The target was a NUMOD4 motif-containing HNH endonuclease from Ruminococcus sp.

Target sequence: MKEIFKKVTLKGFERYSVSNYGNVRNNISGNVLSKRKASNGYLRVNLRTGTVPYEKPTVVHVHRLVAEAFLPPIEGKPYVNHIDGNKENNVVDNLEWCTPQENSEHAYRTKADYREECKVNIVKAQNRCKKKLKMIVNGKVQCVFGSKSEAAKKLGVNEKTIYNYLHGATKPIGYELLEVM

Starting minibinder sequence: PKPSEEERYAFYYDLIDLIEMTPGLSEKEREEWKRKVDELHEKVKGFSFEEAKEEFDYLREAFRRQFQ

Folding the sequences together gives this model.
Amino acid sequence: MKEIFKKVTLKGFERYSVSNYGNVRNNISGNVLSKRKASNGYLRVNLRTGTVPYEKPTVVHVHRLVAEAFLPPIEGKPYVNHIDGNKENNVVDNLEWCTPQENSEHAYRTKADYREECKVNIVKAQNRCKKKLKMIVNGKVQCVFGSKSEAAKKLGVNEKTIYNYLHGATKPIGYELLEVM
Amino acid sequence: PKPSEEERYAFYYDLIDLIEMTPGLSEKEREEWKRKVDELHEKVKGFSFEEAKEEFDYLREAFRRQFQ
Repeated sequence: MKEIFKKVTLKGFERYSVSNYGNVRNNISGNVLSKRKASNGYLRVNLRTGTVPYEKPTVVHVHRLVAEAFLPPIEGKPYVNHIDGNKENNVVDNLEWCTPQENSEHAYRTKADYREECKVNIVKAQNRCKKKLKMIVNGKVQCVFGSKSEAAKKLGVNEKTIYNYLHGATKPIGYELLEVM
Repeated sequence: PKPSEEERYAFYYDLIDLIEMTPGLSEKEREEWKRKVDELHEKVKGFSFEEAKEEFDYLREAFRRQFQ
């Protein structure tokens, strides 16, 4: 995903830009700002309007800057949530608007999912993102699956069978299955 | 043309914040580097915008090379 910068939407701070990866840039200097981790785990940056010398900074959360710049607002959803539960991962695809209740429920589910995801991530450390799979019939790509899980579901086999197909342990009848690199 | 006061403070605070936020510095080291930034801020009042930017970028890179 290509990094894109948009002007910060917070009034008075248009001299800054924020990227879809959570980098905040000072448009005057061209420098990406230093981020500070708060005690609650959120990343913060120091913004200044530049209207007075020795201005005390306005401290803002990076995830809000990203969400406000890149995500359409949703009525009734004023909070920004980290989908994977990692408060340092401010890539826009990891952010969503939510309610206070959804934020609390997601935090509960994410703690359990995070512990399970950590176990799975040790196994998947070599697989940085979900790889698409293509099905080839008679030398032509017939369809593309977004993940091993999707392919398993649509082909009516379990994910272990998909693994075996991709690694040559078992050969499917009538097609080939390849990872898209 | 000379940078405005706002432009000089933009360069200044980017570097002050970097010094404050970088872990592993002693209080003495932070004060020493902040003093370098203060001195540069005064020095560049007579510089063009491009010259001031180059000087702050040089000091920023020297800091990063030592502590990052």

All structures and effects on binding were predicted computationally, not measured.

Trial 1 combined p.Ala10Asp and p.Asp17Asn in the binder's first helix. Ala10 had rested against target Ile28, while Asp17 had hydrogen-bonded to target Asn46 and formed a salt bridge with target Arg48. The variant was predicted to bind far more weakly than the starting design and could not be placed reliably on the target. A carboxylate beside a hydrophobic side chain and the loss of a charge pair were both plausible causes.

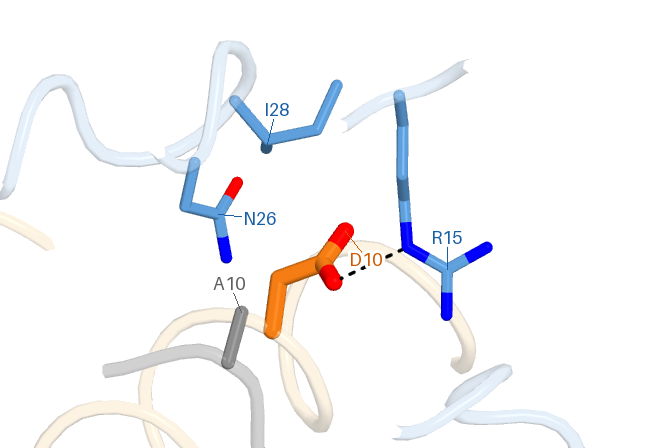
Binder mutation p.Ala10Asp with target Arg15, Asn26 and Ile28; close-ups show the old side chain in gray, the new one in orange and target residues in blue. Here and below, any dashes link polar atoms that lie close in one sampled model; the discussion ignores those that don't recur across predictions.

Trial 2 introduced p.Phe11Leu, p.Asp14Thr and p.Met21Asn along the same helix. Phe11 had touched target Ser29, Asp14 had hydrogen-bonded to target Asn26, Ser29 and Asn31, and Met21 had lain against target Ser34, Arg36 and Asn46. Predicted binding was greatly reduced, and no dependable model of the complex emerged. Threonine probably could not reproduce the carboxylate's hydrogen-bond network, although the other two mutations may also have cost packing.

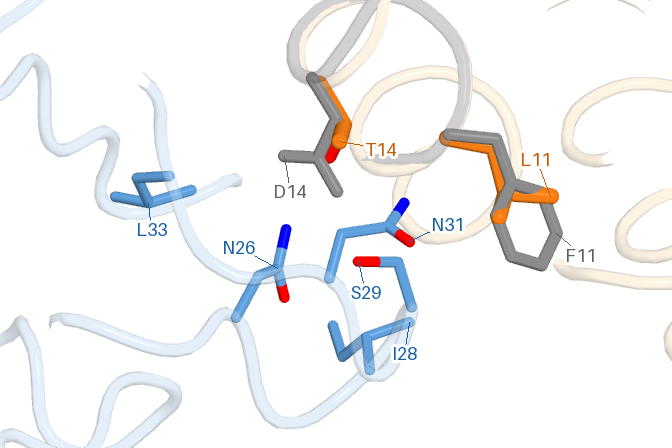
Binder mutations p.Asp14Thr and p.Phe11Leu, overlaid on the earlier design's pose, with target Asn26, Ser29 and Asn31.

Trial 3 tested p.Glu5Tyr, p.Ala10Tyr and p.Arg60Phe. Glu5 had grazed target Pro53, and Ala10 had contacted target Ile28. Arg60, in the third helix, had leaned on target Asn31 and hydrogen-bonded to the backbone of target Val32. The variant came out far behind in the prediction, with its position on the target uncertain. A tyrosine ring may have been too bulky for the space at position 10, but its effect was not isolated.

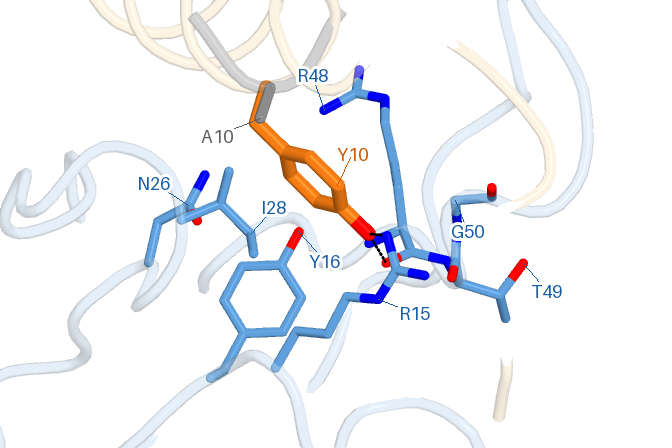
Binder mutation p.Ala10Tyr among target residues including Arg15, Asn26, Ile28 and Arg48.

In trial 4, p.Tyr13Lys replaced a first-helix ring that had lain against target Arg48 and Tyr54. It was predicted to be highly damaging, so the starting sequence remained the working design. No reliable contacts could be assigned to the lysine. The mutation likely removed a broad packing surface while bringing a positive charge close to the target arginine.

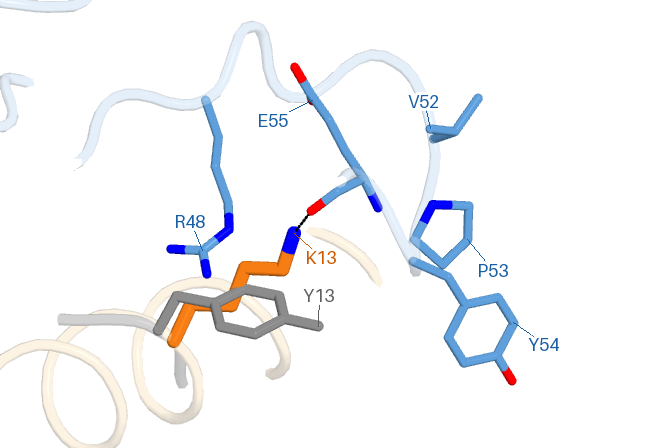
Binder mutation p.Tyr13Lys with target Arg48, Val52, Pro53, Tyr54 and Glu55.

Trial 5 paired p.Phe47Met with p.Arg60Met. Phe47, in a loop, had made no lasting target contact, whereas Arg60 had engaged target Asn31 and Val32. The variant was predicted to bind more tightly and became the working design. Met60 still lay against target Asn31 but lacked the hydrogen bond to Val32, and Met47 stayed off the interface. That bond thus appeared dispensable, though the contacts did not explain the gain.

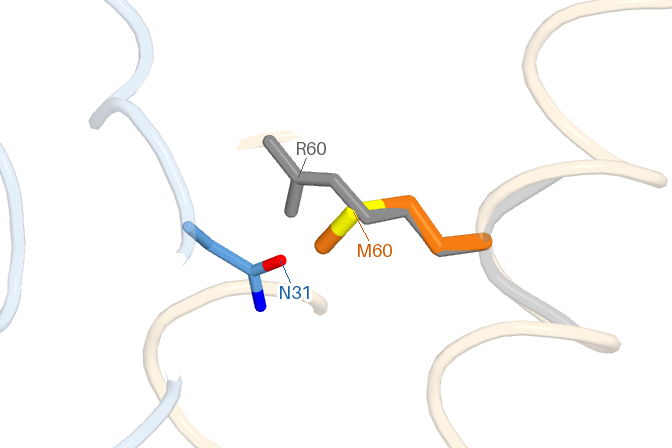
Binder mutation p.Arg60Met beside target Asn31, with the old binder overlaid on the new pose.

Trial 6 made p.Asp17Ala and p.Arg64His. Asp17 had bonded to target Asn46 and Arg48, and third-helix Arg64 had brushed target Val32. Predicted binding was sharply reduced relative to the working design. Ala17 scarcely reached either partner, and His64 had no persistent contact. Binder Tyr9 gained contacts with target Gly50 and Val52, as did binder Tyr13 with Gly50, but these apparently could not offset the lost salt bridge and hydrogen bond.

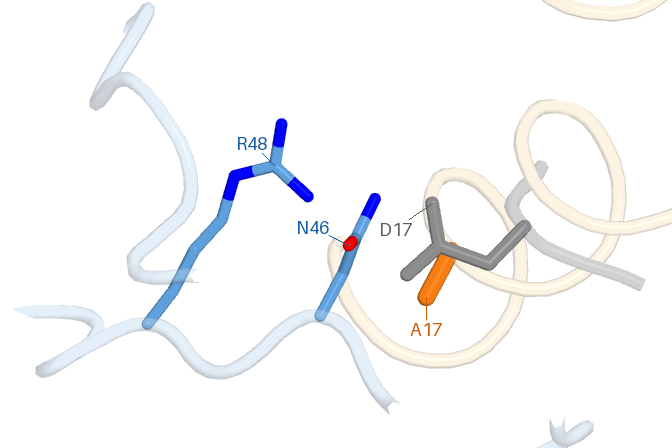
Binder mutation p.Asp17Ala with target Asn46 and Arg48.

In trial 7, p.Asp38Glu lengthened a second-helix residue that had no regular contact with the target. The mutation was predicted to be tolerated, with little effect either way, and was not kept. Glu38 likewise failed to engage the target, consistent with a neutral exchange of one acid for another.

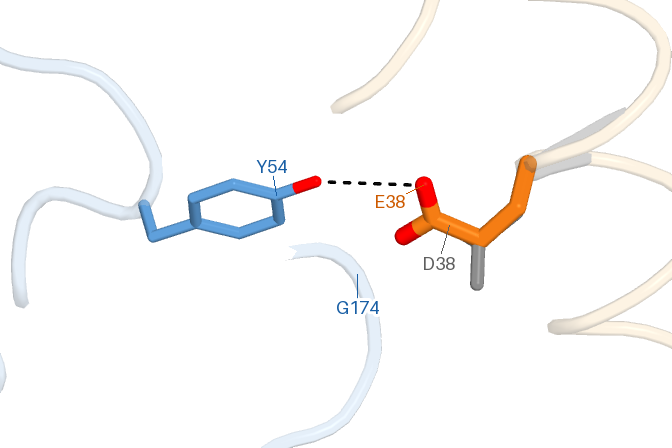
Binder mutation p.Asp38Glu with target Tyr54 and Gly174, the old binder overlaid on the new pose.

Trial 8 applied p.Pro3Ile to the binder's N-terminal loop, where the proline had lain outside the interface. This was predicted to be advantageous, and the mutation joined the working design. Ile3 made no lasting target contact either, leaving the gain unexplained; an effect on the start of the first helix was one possibility.

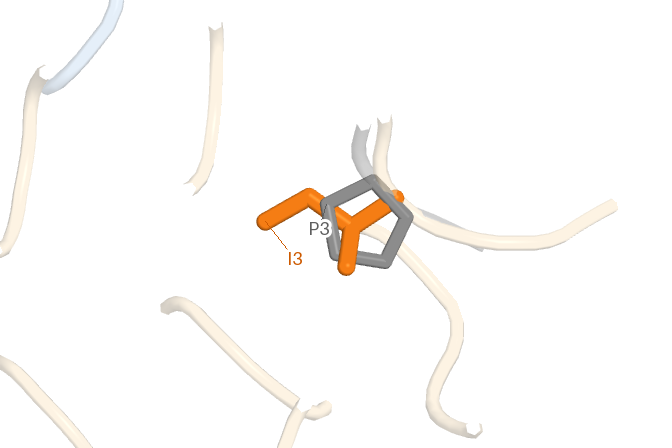
Binder mutation p.Pro3Ile, with no target residue near enough to be drawn.

Trial 9 combined p.Asp38Glu and p.His41Leu in the second helix with p.Glu55Ser in the third. None of the original residues had touched the target consistently. Predicted binding was improved, and all three mutations were carried forward. Glu38 and Leu41 both settled against target Tyr54, with Glu38 also hydrogen-bonding to it, while Ser55 remained off the interface. Binder Tyr12 joined the packing around Tyr54, binder Tyr13 hydrogen-bonded to the backbone of target Val52, and the backbone of binder Ala10 bonded to target Asn26.

Fuller enclosure of target Tyr54, whose ring suits nonpolar neighbors and whose hydroxyl suits a carboxylate, was the likely benefit. Because p.Asp38Glu alone had been neutral, any contribution from it seemed to depend on other changes.

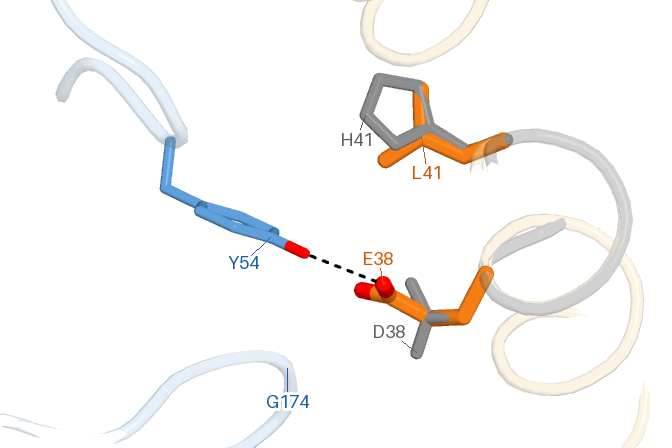
Binder mutations p.Asp38Glu and p.His41Leu with target Tyr54 and Gly174, the old binder overlaid on the new pose.

Trial 10 introduced p.Glu5Arg, p.Glu38Arg and p.Met60Lys. In the working design, Glu5 had no stable partner, Glu38 held target Tyr54, and Met60 touched target Asn31. The variant was predicted to bind worse. Arg5 only grazed target Pro53, Arg38 lost Tyr54, and Lys60 exchanged packing for a hydrogen bond to Asn31. The bond between binder Ala10 and target Asn26 also disappeared. A looser hold on Tyr54 may have mattered, as may the added positive charge facing an arginine-rich site.

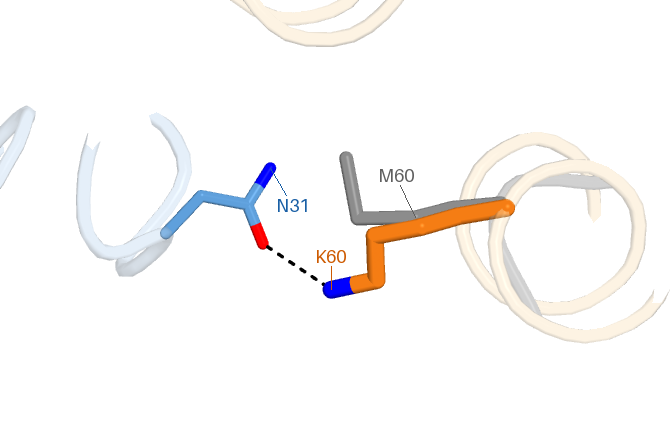
Binder mutation p.Met60Lys beside target Asn31.

In trial 11, p.Glu42Gly removed a second-helix side chain that had no sustained target contact. Predicted binding was essentially unchanged, and the working design was retained. Gly42 also stayed clear of the interface, and glycine's tendency to loosen helices apparently mattered little here.

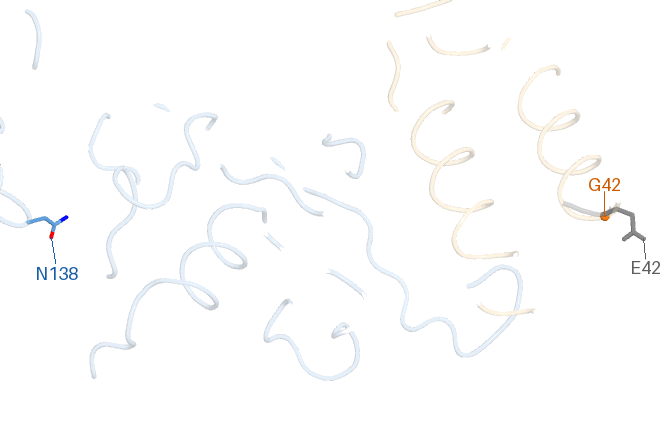
Binder mutation p.Glu42Gly with target Asn138.

Trial 12 tested p.Glu5Asp, p.Leu18Ile and p.Phe49Trp. In the first helix, Glu5 had been unengaged and Leu18 had skimmed target Ser34; in the third, Phe49 had rested on target Ile28. The variant was predicted to bind much more weakly. Asp5 and Ile18 behaved like their predecessors, but Trp49 now lay against target Ser29 and hydrogen-bonded to the Ile28 backbone. Binder Ala10 lost its bond to target Asn26, and binder Tyr13 and Asp14 lost packing with target Glu55 and Asn26, respectively. The larger indole may have nudged the first helix out of place, though the other mutations, both less favorable in helices, could have contributed.

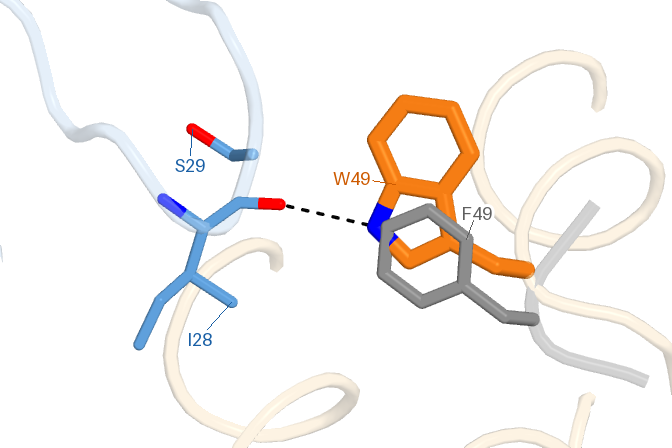
Binder mutation p.Phe49Trp with target Ile28 and Ser29.

Trial 13 brought together p.Glu6Lys, p.Ala10Lys and p.Glu42Asp. First-helix Glu6 had formed a salt bridge with target Arg15, the Ala10 backbone had bonded to target Asn26, and both residues had touched target Ile28; Glu42 had lacked a partner. The combination was predicted to be severely damaging and gave no trustworthy binding geometry. Repulsion between Lys6 and target Arg15 was a plausible cause, as was crowding at position 10.

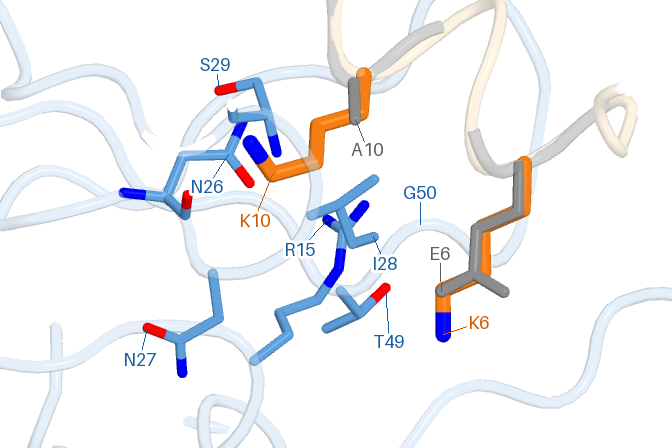
Binder mutations p.Ala10Lys and p.Glu6Lys, overlaid on the earlier design's pose, with target Arg15, Asn26 and Ile28.

Trial 14 combined p.Glu6Lys, p.Glu38Phe and p.Phe49Asn. Glu6 had paired with target Arg15, Glu38 had bonded to target Tyr54, and Phe49, like Glu6, had contacted target Ile28. In the prediction, the variant came out far behind the working design. Lys6 kept Ile28 but lost the salt bridge, Phe38 met Tyr54 without a hydrogen bond, and Asn49 disengaged. Binder Tyr12 and Met60 also parted from target Tyr54 and Asn31, respectively. Each mutation removed an interaction, so the penalty may have been shared.

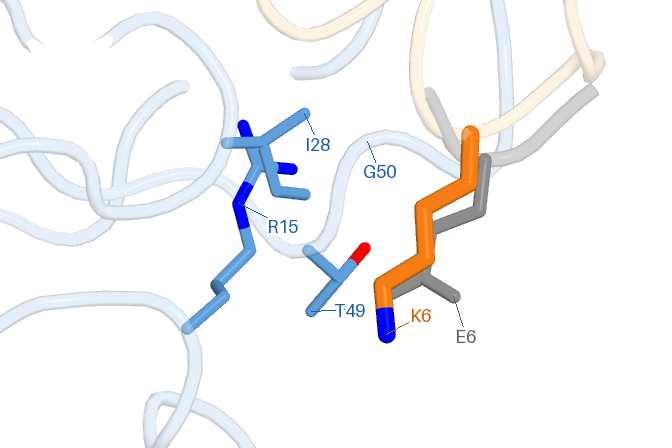
Binder mutation p.Glu6Lys with target Arg15, Ile28, Thr49 and Gly50.

In trial 15, p.Asp17Glu added a methylene group to the acid that had bonded to target Asn46 and Arg48. The variant was predicted to bind far worse. Glu17 kept both partners and added a salt bridge to target Arg36, yet binder Tyr13 lost its hydrogen bond to the target Val52 backbone and its packing against target Glu55. Accommodating the longer side chain probably shifted the helix, costing more than the extra charge pair supplied.

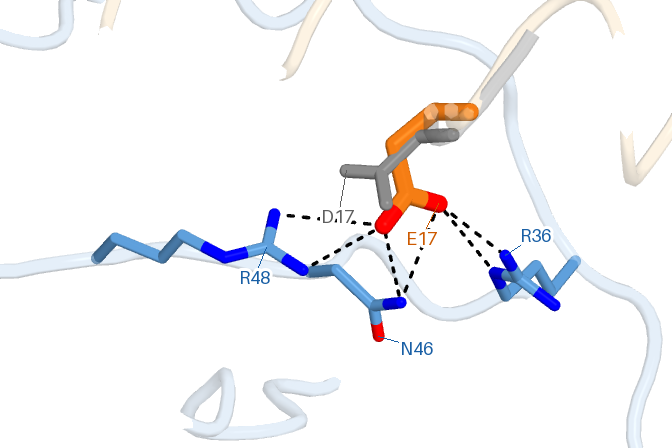
Binder mutation p.Asp17Glu with target Arg36, Asn46 and Arg48.

The best design overall came from trial 9 and was predicted to bind far more tightly than the starting design, with a confidently modelled interface. It carried p.Pro3Ile, p.Asp38Glu, p.His41Leu, p.Phe47Met, p.Glu55Ser and p.Arg60Met.

Final sequence: PKISEEERYAFYYDLIDLIEMTPGLSEKEREEWKRKVEELLEKVKGMSFEEAKESFDYLMEAFRRQFQ

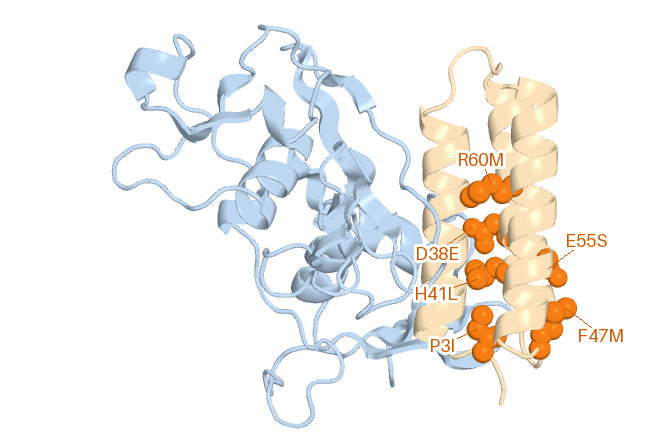
The whole final complex, with the target in pale blue, the binder in pale orange and side chains that differ from the start as orange spheres.

The predictions favored an interface carried by the binder's first helix. The clearest requirements, each tested by a single mutation, were an aromatic Tyr13 against target Arg48 and Tyr54, and a short acid, Asp17, at target Asn46 and Arg48. Combined mutations further suggested an acid at position 6 for target Arg15, a small residue at position 10 beside target Ile28, and Asp14 for target Asn26, Ser29 and Asn31. Beyond that helix, the favored design enclosed target Tyr54 with a hydrogen-bonding Glu38 and a nonpolar Leu41, and set Phe49 against target Ile28 and Met60 against target Asn31.

The predictions disfavored lysine at position 13 and variants with positive charge at positions 6 or 38, larger side chains at position 10, or tryptophan or asparagine at position 49. At position 17, neither removing the charge nor extending its reach was favored, suggesting that preserving the fit of the first helix mattered more than adding a contact.